# Designing a minibinder against anaerobic sulfite reductase subunit B

A surface that mixes greasy side chains with charged ones poses an awkward problem: a binder must cover the first kind without stranding the second away from water. This site on anaerobic sulfite reductase subunit B, from Planctomycetota, posed that problem to a 94-residue minibinder.

Target sequence: MSEPAYRNPWHTQAAVVTAIRAETPGVATFELAWVDAKSKPRVPAKPGQFNMLYMPGVGETAISLSGDALHSDLLLHTIRKVGNVTGAMFRLSVGATLGVRGPFGSAWPIDECVGADLVLVCGGIGLAPMRSLVNQLIRRRSEFGEVHLLIGARTPRDLLYRNEYSRWKAGGINVQTTVDRAESTWTGNIGVVTLLLERLNRFKPAGASLMTCGPEVMMMYTIQMAISRGFERRRMWVSLERNMNCAVGTCGHCQFGPHFVCKDGPVLRFDLIEALLEVKDL

Starting binder: MSDEEKLEKDIREIYEEKLKKSEENPEDNSYLKRKFKYGNVKGLLMIEYDDDYFFLLALMKNKKGKKIKGYYISDEESLEKVIKKIIKVVKEFS

Here is the predicted structure of the unmutated complex.
């Protein structure tokens, strides 16, 4: 049977919670399956994109995909409990339903980075949209030079996906972590994630690409450190979080200068948005 | 008030403002910004809160270039240390 060629972006589709995995304090990965298999998008979500997750009677919120939509029908969303909608999600049990619209937004520019060395810089929950990217980089490992994944967290308990790091390393990703604070038993790095970027002493930034996702001020620090190291502005991408409502660029809630984060972003090339970031205020 | 005293006041005020907002609404992940001047240096303070710490970024510019420094603040003791560090860096940059 044939189906319509496109889907109304305002229409949510039902999904059922098939698993909930605690990750770190206040953070969990929700595995969702489409109630109706025909609800699956024709074009699979790409790393860096998001869905709008809808809780009836509460609202909806934009949450990055953390899974591999190319190789699984399951939707994986790693969610931090921070507001009314995510709070309602944390009260769900396996078997509950919620609404999903998407995927929306721009993706990490994997194909543009073929042949390049890559540096991925993540803070906090920002590792979630990077997890999808890391998995795809591993599948396409021979297409890239060095791949460095630099992970910052508040404490060792807050390191997301810690049980996956060995697999990522075996897949050819140079994984490094740092934490802001730790108990005396911690023997790893302590400091801001830009410390790890500074310590890439033999890394040559000419021709390399940098992608960052995390708290916005920390991303700005990462970008400025990368510039001082010689990374080119046109080879750096950030993922920006803004309030989102329509997800198709009509309401303006996600607007950032001439851009709509829900349509033009969340992944944006730094040279195109540098003038709109807070550093212009100097 | 000296430029040093003005900068110290600016750092304390942005920290106190963000602390108050974060206590009133722990879900607020927005950052605050505040411009400063120190001699010929133009600067911007930016502060955000994530759980049990603040991250304060000091951006500064003069005729020759830019400098940026980031600091964690977890309590009043660390705030005092960060104030001294920022003032030192700004003086050396000016």
């Amino acid at each position: 049977m044939s189906e319509p060629a496109y889907r109304n972006p305002w229409h949510t589709q039902a999904a059922v919670v098939t698993a909930i995995r605690a990750e770190t304090p206040g953070v969990a990965t929700f595995e969702l399956a489409w109630v109706d298999a025909k609800s699956k998008p024709r074009v699979p979500a790409k790393p860096g994109q998001f869905n709008m997750l809808y809780m009836p009677g509460v609202g909806e919120t934009a949450i990055s995909l953390s899974g591999d939509a190319l190789h699984s029908d399951l939707l994986l969303h790693t969610i931090r409990k921070v507001g009314n909608v995510t709070g309602a999600m944390f009260r769900l049990s396996v078997g509950a339903t919620l609404g999903v619209r998407g995927p929306f937004g721009s993706a990490w520019p994997i194909d543009e980075c073929v042949g390049a060395d890559l540096v991925l810089v993540c803070g906090g929950i920002g590792l979630a949209p990077m997890r999808s990217l890391v998995n795809q980089l591993i599948r396409r490992r021979s297409e890239f030079g060095e791949v460095h994944l630099l992970i910052g967290a508040r404490t060792p308990r807050d390191l997301l996906y810690r049980n996956e790091y060995s697999r990522w390393k075996a897949g050819g990703i140079n994984v490094q972590t740092t934490v802001d604070r730790a108990e005396s038993t911690w023997t790893g790095n302590i400091g801001v994630v830009t410390l790890l970027l500074e310590r890439l002493n033999r890394f040559k930034p000419a021709g390399a690409s940098l992608m960052t996702c995390g708290p916005e001020v920390m991303m700005m620090y990462t970008i400025q450190m990368a510039i001082s190291r010689g990374f080119e502005r046109r080879r750096m991408w950030v993922s920006l979080e803004r309030n989102m409502n329509c997800a198709v660029g009509t309401c303006g809630h996600c607007q950032f200068g001439p851009h709509f984060v829900c349509k033009d972003g969340p992944v944006l090339r730094f040279d195109l948005i540098e003038a709109l970031l807070e550093v212009k205020d100097l | 008030m000296s430029d040093e005293e003005k900068l110290e006041k600016d750092i304390r005020e942005i920290y106190e403002e963000k602390l108050k907002k974060s206590e009133e609404n722990p879900e607020d992940n927005s950052y605050l910004k505040r411009k400063f001047k120190y001699g010929n240096v133009k600067g911007l303070l930016m502060i955000e809160y994530d759980d049990d710490y603040f991250f304060l970024l000091a951006l500064m510019k003069n005729k020759k270039g830019k400098k940026i420094k980031g600091y964690y603040i977890s309590d009043e003791e660390s705030l005092e240390k960060v104030i001294k560090k920022i003032i030192k860096v700004v003086k050396e940059f000016s």

All structures and outcomes here were computed, and none was checked by experiment. Each trial mutated the incumbent, the best binder so far.

## Trial 1

Lys33Met, Glu48Ile, Asp50Gln and Tyr53Trp altered three strands of the starting binder, which had no reliable placement on the target. Against that start, the prediction was worse. The variant could not be placed either, so no contacts explained the decline.

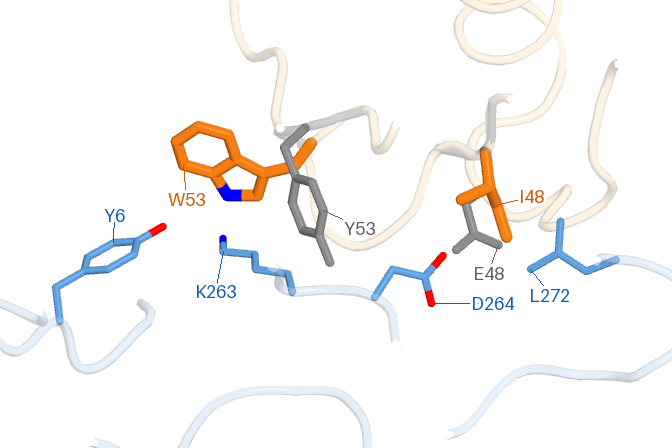
Glu48Ile and Tyr53Trp, old binder overlaid on the new pose, near target Tyr6, Lys263, Asp264 and Leu272, with old side chains gray, new ones orange and target residues blue. Each close-up shows one of several predicted models, with close polar atoms joined by dashes; the description keeps to bonds found in a majority of the models.

## Trial 2

Glu48Gln and Ile68Pro changed strands 2 and 4 of the same unplaced start. With both applied, predicted binding strengthened greatly, and the variant became the incumbent.

Gln48 hydrogen-bonded to the backbone of target Glu216 and Val217, where a helix begins. Pro68 rested farther along that helix, on Tyr221, Gln224 and Met225. Either anchor could have settled the binder.

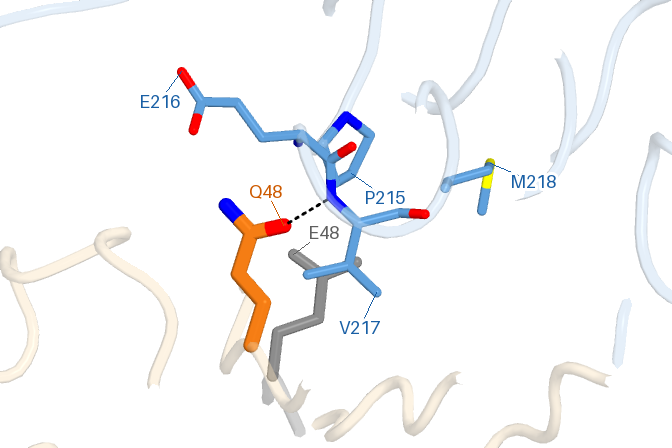
Glu48Gln beside target Pro215, Glu216, Val217 and Met218.

## Trial 3

Tyr38Phe, Asp50Glu, Tyr53Arg and Ser74Glu came together. Tyr38 had no lasting contact, Asp50 touched target Pro215, Tyr53 met target Arg154 and Arg181, and Ser74 grazed that Arg181. The effect on predicted binding was positive, and all four were carried forward.

Glu50 formed a salt bridge with target Arg80, Arg53 with target Asp180, and Glu74 with target Arg154 and Arg181. These pairings probably outweighed the repulsion between Arg53 and the nearby arginines.

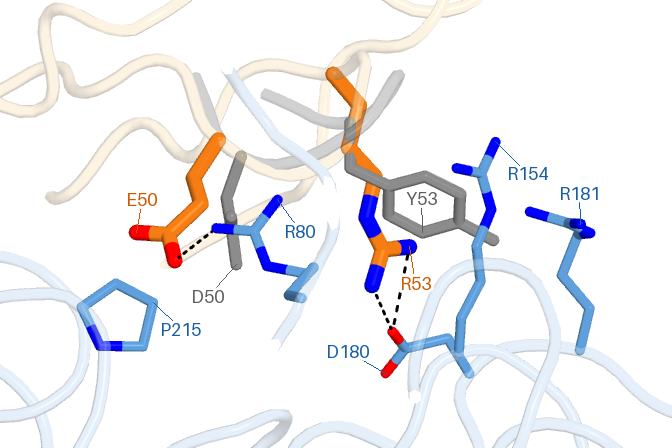
Tyr53Arg and Asp50Glu among target Arg80, Arg154, Asp180 and Arg181.

## Trial 4

Asp52Ser changed a loop residue that brushed target Arg154, and Lys66Arg replaced a lysine touching target Leu282 and the Lys280 backbone. The variant was expected to bind far more weakly than the incumbent.

Arg66 kept the backbone hydrogen bond and added one to target Gln224, but left Leu282. Lost negative charge near Arg154 may have mattered, though the contacts did not explain so large a drop.

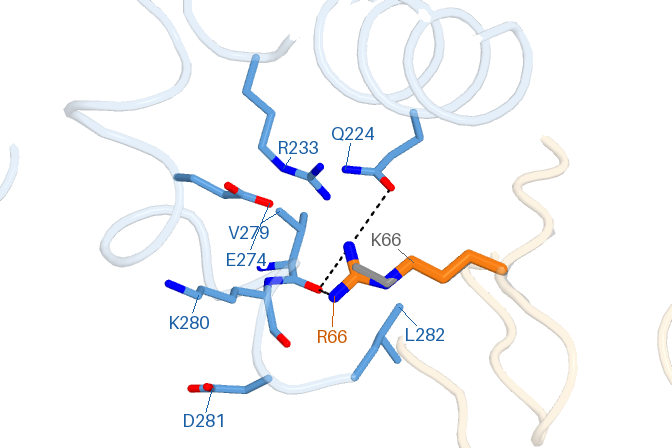
Lys66Arg near target Gln224, Arg233, Lys280 and Leu282.

## Trial 5

Leu59Gln and Lys66Phe replaced two residues lying against target Leu282, with Leu59 also covering target Gln224 and Val279. This variant's modelled binding was weaker than the incumbent's.

Gln59 hydrogen-bonded to Gln224 but gave up Val279 and Leu282, while Phe66 could not bond to the target Lys280 backbone. Either loss could have been responsible.

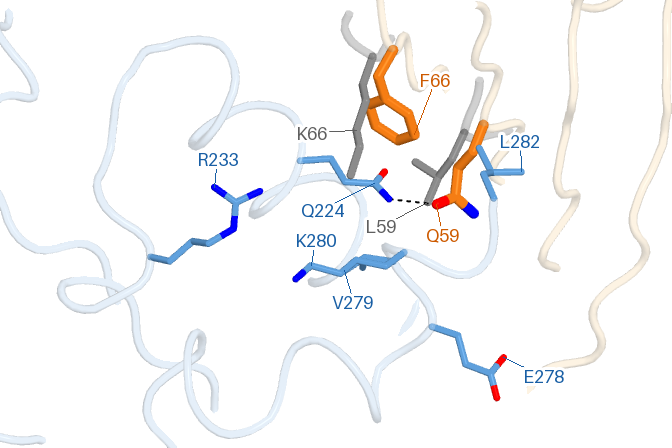
Lys66Phe and Leu59Gln near target Gln224, Val279, Lys280 and Leu282.

## Trial 6

Gln48Asn shortened the side chain bonded to the start of the target helix, and Leu57Gln replaced a strand 3 leucine covering target Val217, Met220 and Tyr221. Against the incumbent, the prediction was far worse.

No dependable pose remained. Shorter reach and a polar amide on a greasy patch were both plausible causes.

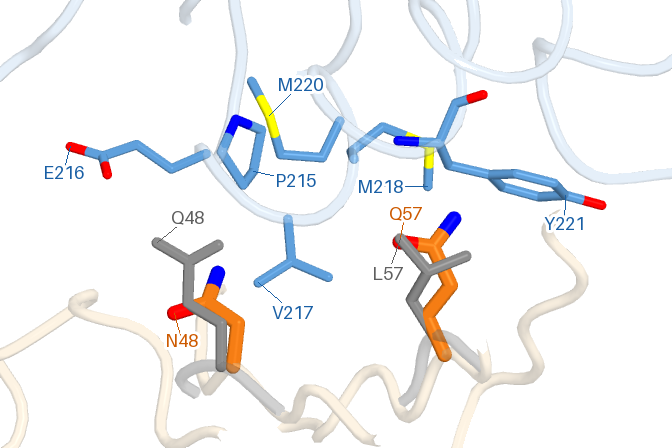
Leu57Gln and Gln48Asn, overlaid on the earlier pose, near target Glu216, Val217, Met220 and Tyr221.

## Trial 7

Gln48Ile changed the partner of the target helix backbone, and Leu59Gln changed the leucine on target Val279. With both applied, predicted binding weakened sharply.

Ile48 touched target Val217, but its side chain could make no hydrogen bonds, and Gln59 again lost Val279. Binder Glu27 and Tyr31 also lost contacts, suggesting a wider loosening.

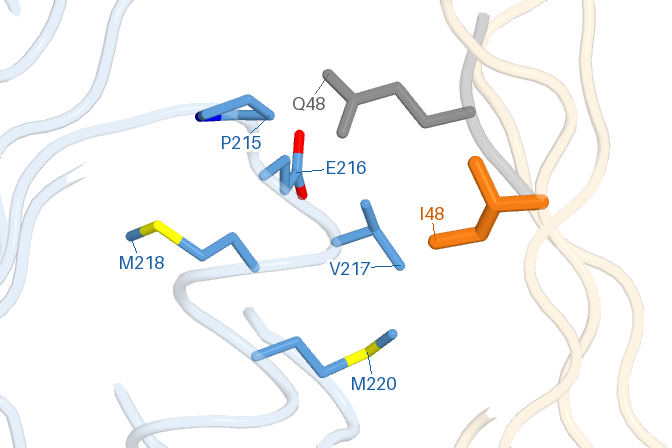
Gln48Ile beside target Pro215, Glu216, Val217 and Met218.

## Trial 8

Leu59Glu and Lys66Phe revisited the pair on target Leu282. The computed effect on binding was strongly negative.

The binder could no longer be placed reliably. Only glutamate in place of glutamine separated this from trial 5, suggesting that charge suited the hydrophobic surroundings of position 59 even less than a neutral amide did.

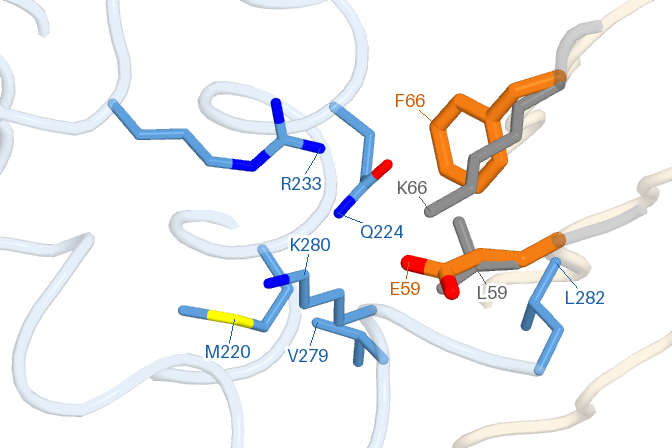
Lys66Phe and Leu59Glu, overlaid on the earlier pose, near target Gln224, Val279 and Leu282.

## Trial 9

Arg53Tyr replaced the partner of target Asp180, and Pro68Val replaced the ring on target Tyr221, Gln224 and Met225. The variant was expected to bind much more weakly than the incumbent.

Tyr53 lay against target Arg154 and Arg181 without the salt bridge, and Val68 missed Met225. Both losses may have contributed.

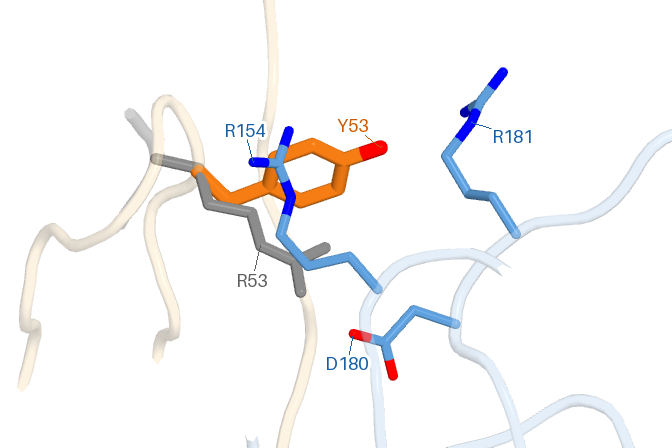
Arg53Tyr beside target Arg154, Asp180 and Arg181.

## Trial 10

Pro68Val, facing the target helix, was now paired with Lys18Arg, at a binder helix position with no persistent target contact. Modelled binding was far weaker than the incumbent's.

Val68 again covered only part of proline's footprint, this time missing target Gln224. Arg18 stayed out of the interface, making valine the likelier cause.

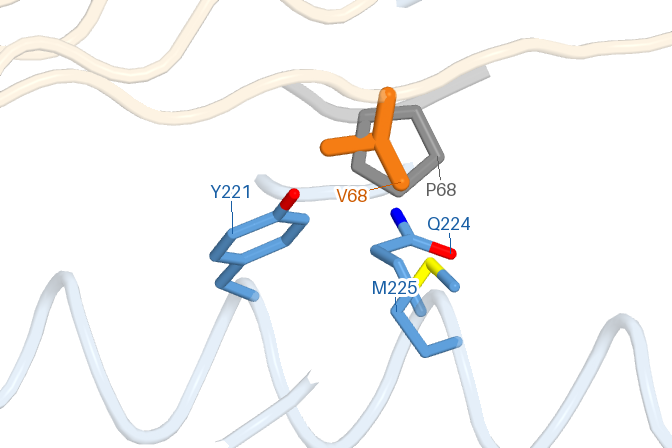
Pro68Val against target Tyr221, Gln224 and Met225.

## Trial 11

Leu57Trp enlarged the leucine on the target helix, and Gly70Ile added a side chain where glycine skimmed target Val192 and Tyr221. The prediction came out far worse than for the incumbent.

No trustworthy pose emerged, perhaps because the added bulk held the binder's sheet away from the helix.

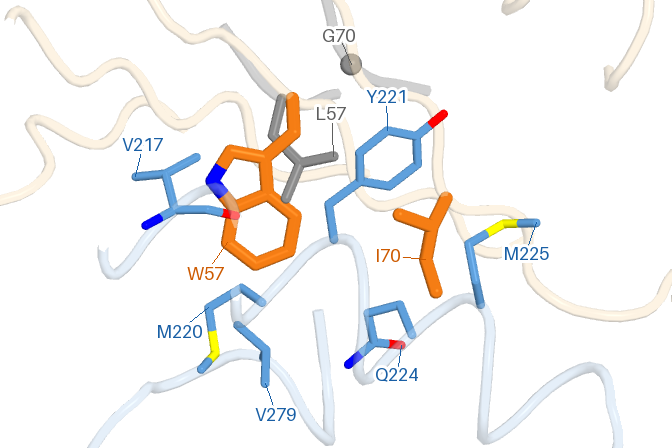
Leu57Trp and Gly70Ile, overlaid on the earlier pose, near target Val217, Met220 and Tyr221.

## Trial 12

Leu44Gln replaced a contact with target Leu282, and Phe55Trp enlarged a ring nestled among target Val192, Val217, Met218 and Tyr221. With both applied, predicted binding fell steeply.

The binder's placement became uncertain. Lost hydrophobic contact at position 44 or crowding at 55 could have explained it.

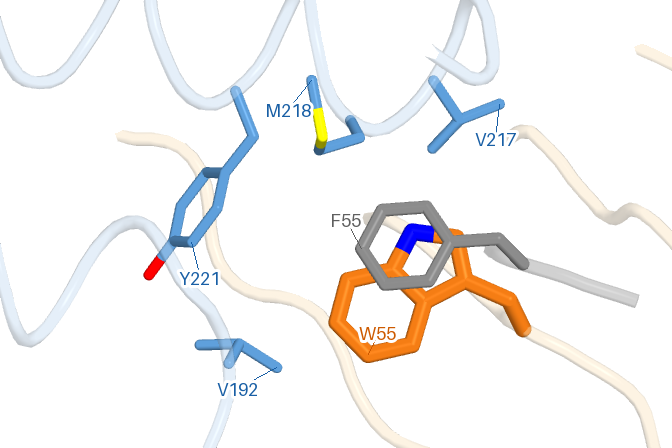
Phe55Trp among target Val192, Val217, Met218 and Tyr221.

## Trial 13

Glu27Asp, Glu50Ile, Arg53His and Leu57Phe changed, respectively, a loop contact with target Val82 and Gly83, the bridges to target Arg80 and Asp180, and the leucine on the target helix. The effect on predicted binding was heavily negative.

With four mutations and no credible pose, the cause could not be assigned.

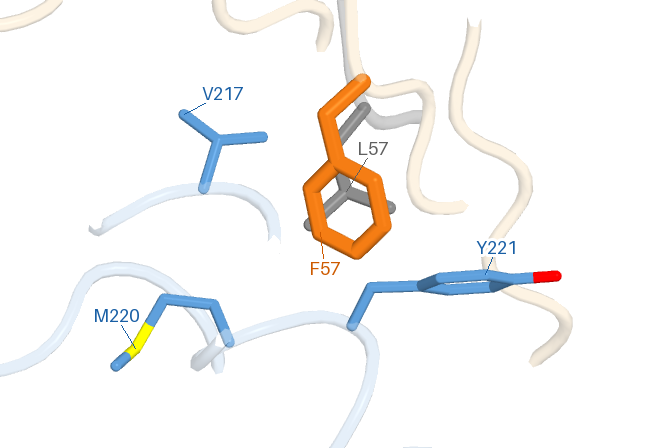
Leu57Phe against target Val217, Met220 and Tyr221.

## Trial 14

Tyr31Val and Gln48Asn shrank two residues that met target Glu216 and Val217. The variant was expected to bind far more weakly than the incumbent.

Val31 kept both neighbours, but Asn48 lost the backbone hydrogen bonds. Asparagine, one carbon shorter, probably could not reach.

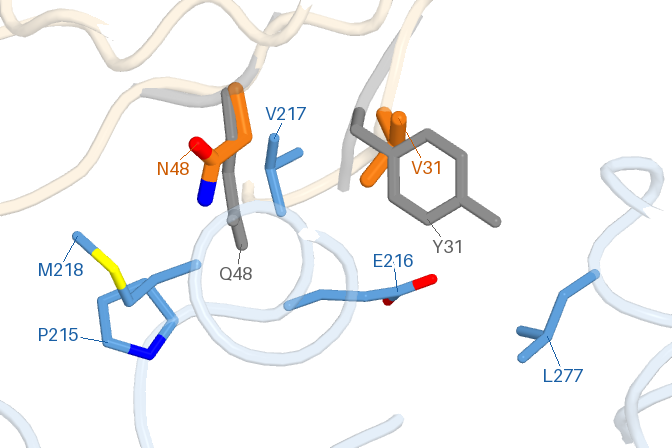
Gln48Asn and Tyr31Val near target Pro215, Glu216, Val217 and Leu277.

## Trial 15

Gln48Glu and Glu50Asp restored the starting residues at the contacts with the target helix backbone and target Arg80. Modelled binding was stronger, and this variant became the incumbent.

Glu48 hydrogen-bonded to the backbone of target Met218 as well as Glu216 and Val217, while Asp50 kept the Arg80 bridge. Binder Lys61 also gained a bond to the target Leu282 backbone. A helix's first turn exposes partially positive NH groups, which likely suited a carboxylate.

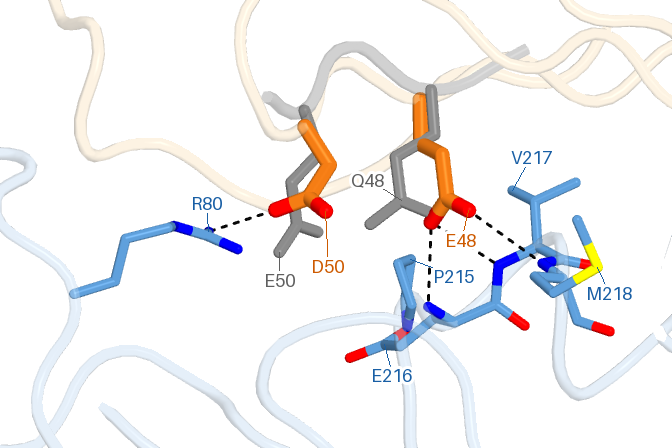
Gln48Glu and Glu50Asp near target Arg80 and Pro215 through Met218.

## Trial 16

Lys18Arg, outside the interface, accompanied Glu48Gln, which neutralized the carboxylate capping the target helix. Against the new incumbent, the prediction was worse.

Gln48 lost the bond to target Met218, while Arg18 made no lasting contact. This supported glutamate at position 48 and suggested that Pro68 had driven the gain in trial 2.

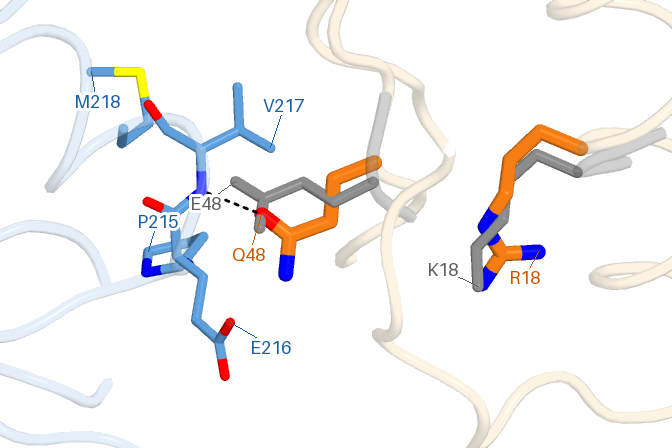
Glu48Gln and Lys18Arg, with target Pro215 through Met218.

## Trial 17

Asn29Asp and Ile47Tyr changed residues that grazed target Glu241 and Val217, while Asp50Lys and Glu74Asp changed the partners of target Arg80 and Arg181. With all four applied, predicted binding weakened greatly.

No reliable pose survived. Repulsion between Lys50 and target Arg80 was plausible, but was not tested alone.

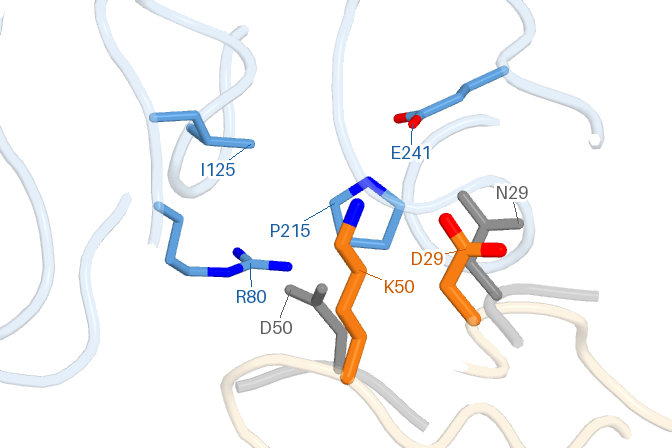
Asp50Lys and Asn29Asp, overlaid on the earlier pose, near target Arg80, Ile125, Pro215 and Glu241.

## What this target wants

The best design came from trial 15: MSDEEKLEKDIREIYEEKLKKSEENPEDNSYLKRKFKFGNVKGLLMIEYDDDRFFLLALMKNKKGKKPKGYYIEDEESLEKVIKKIIKVVKEFS

It carried Tyr38Phe, Tyr53Arg, Ile68Pro and Ser74Glu, had a confidently modelled interface, and was predicted to bind far better than the start.

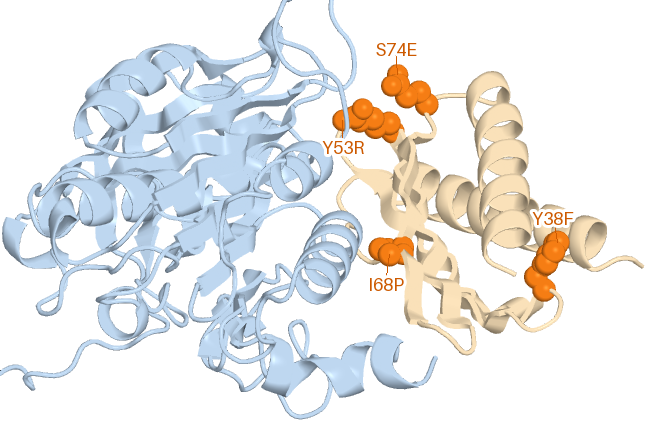
The whole complex, with the target pale blue, the binder pale orange and side chains differing from the start as orange spheres.

The predictions favored a closely fitted hydrophobic sheet, with binder Phe55, Leu57 and Pro68 along the target helix from Val217 to Met225, and binder Leu44 and Leu59 against target Leu282. At position 48 they favored a hydrogen-bond acceptor long enough to cap that helix, preferably glutamate. Around the rim they favored complementary charges: acids at binder positions 50 and 74 for target Arg80 and Arg181, and arginine at 53 for target Asp180.

They disfavored variants with polar residues at binder positions 44, 57 or 59, extra bulk at 55, 57 or 70, a short or nonpolar side chain at 48, valine at 68, or a replacement for Lys66. Because mutations always came in groups, these remain inferences, firmest where several trials agreed.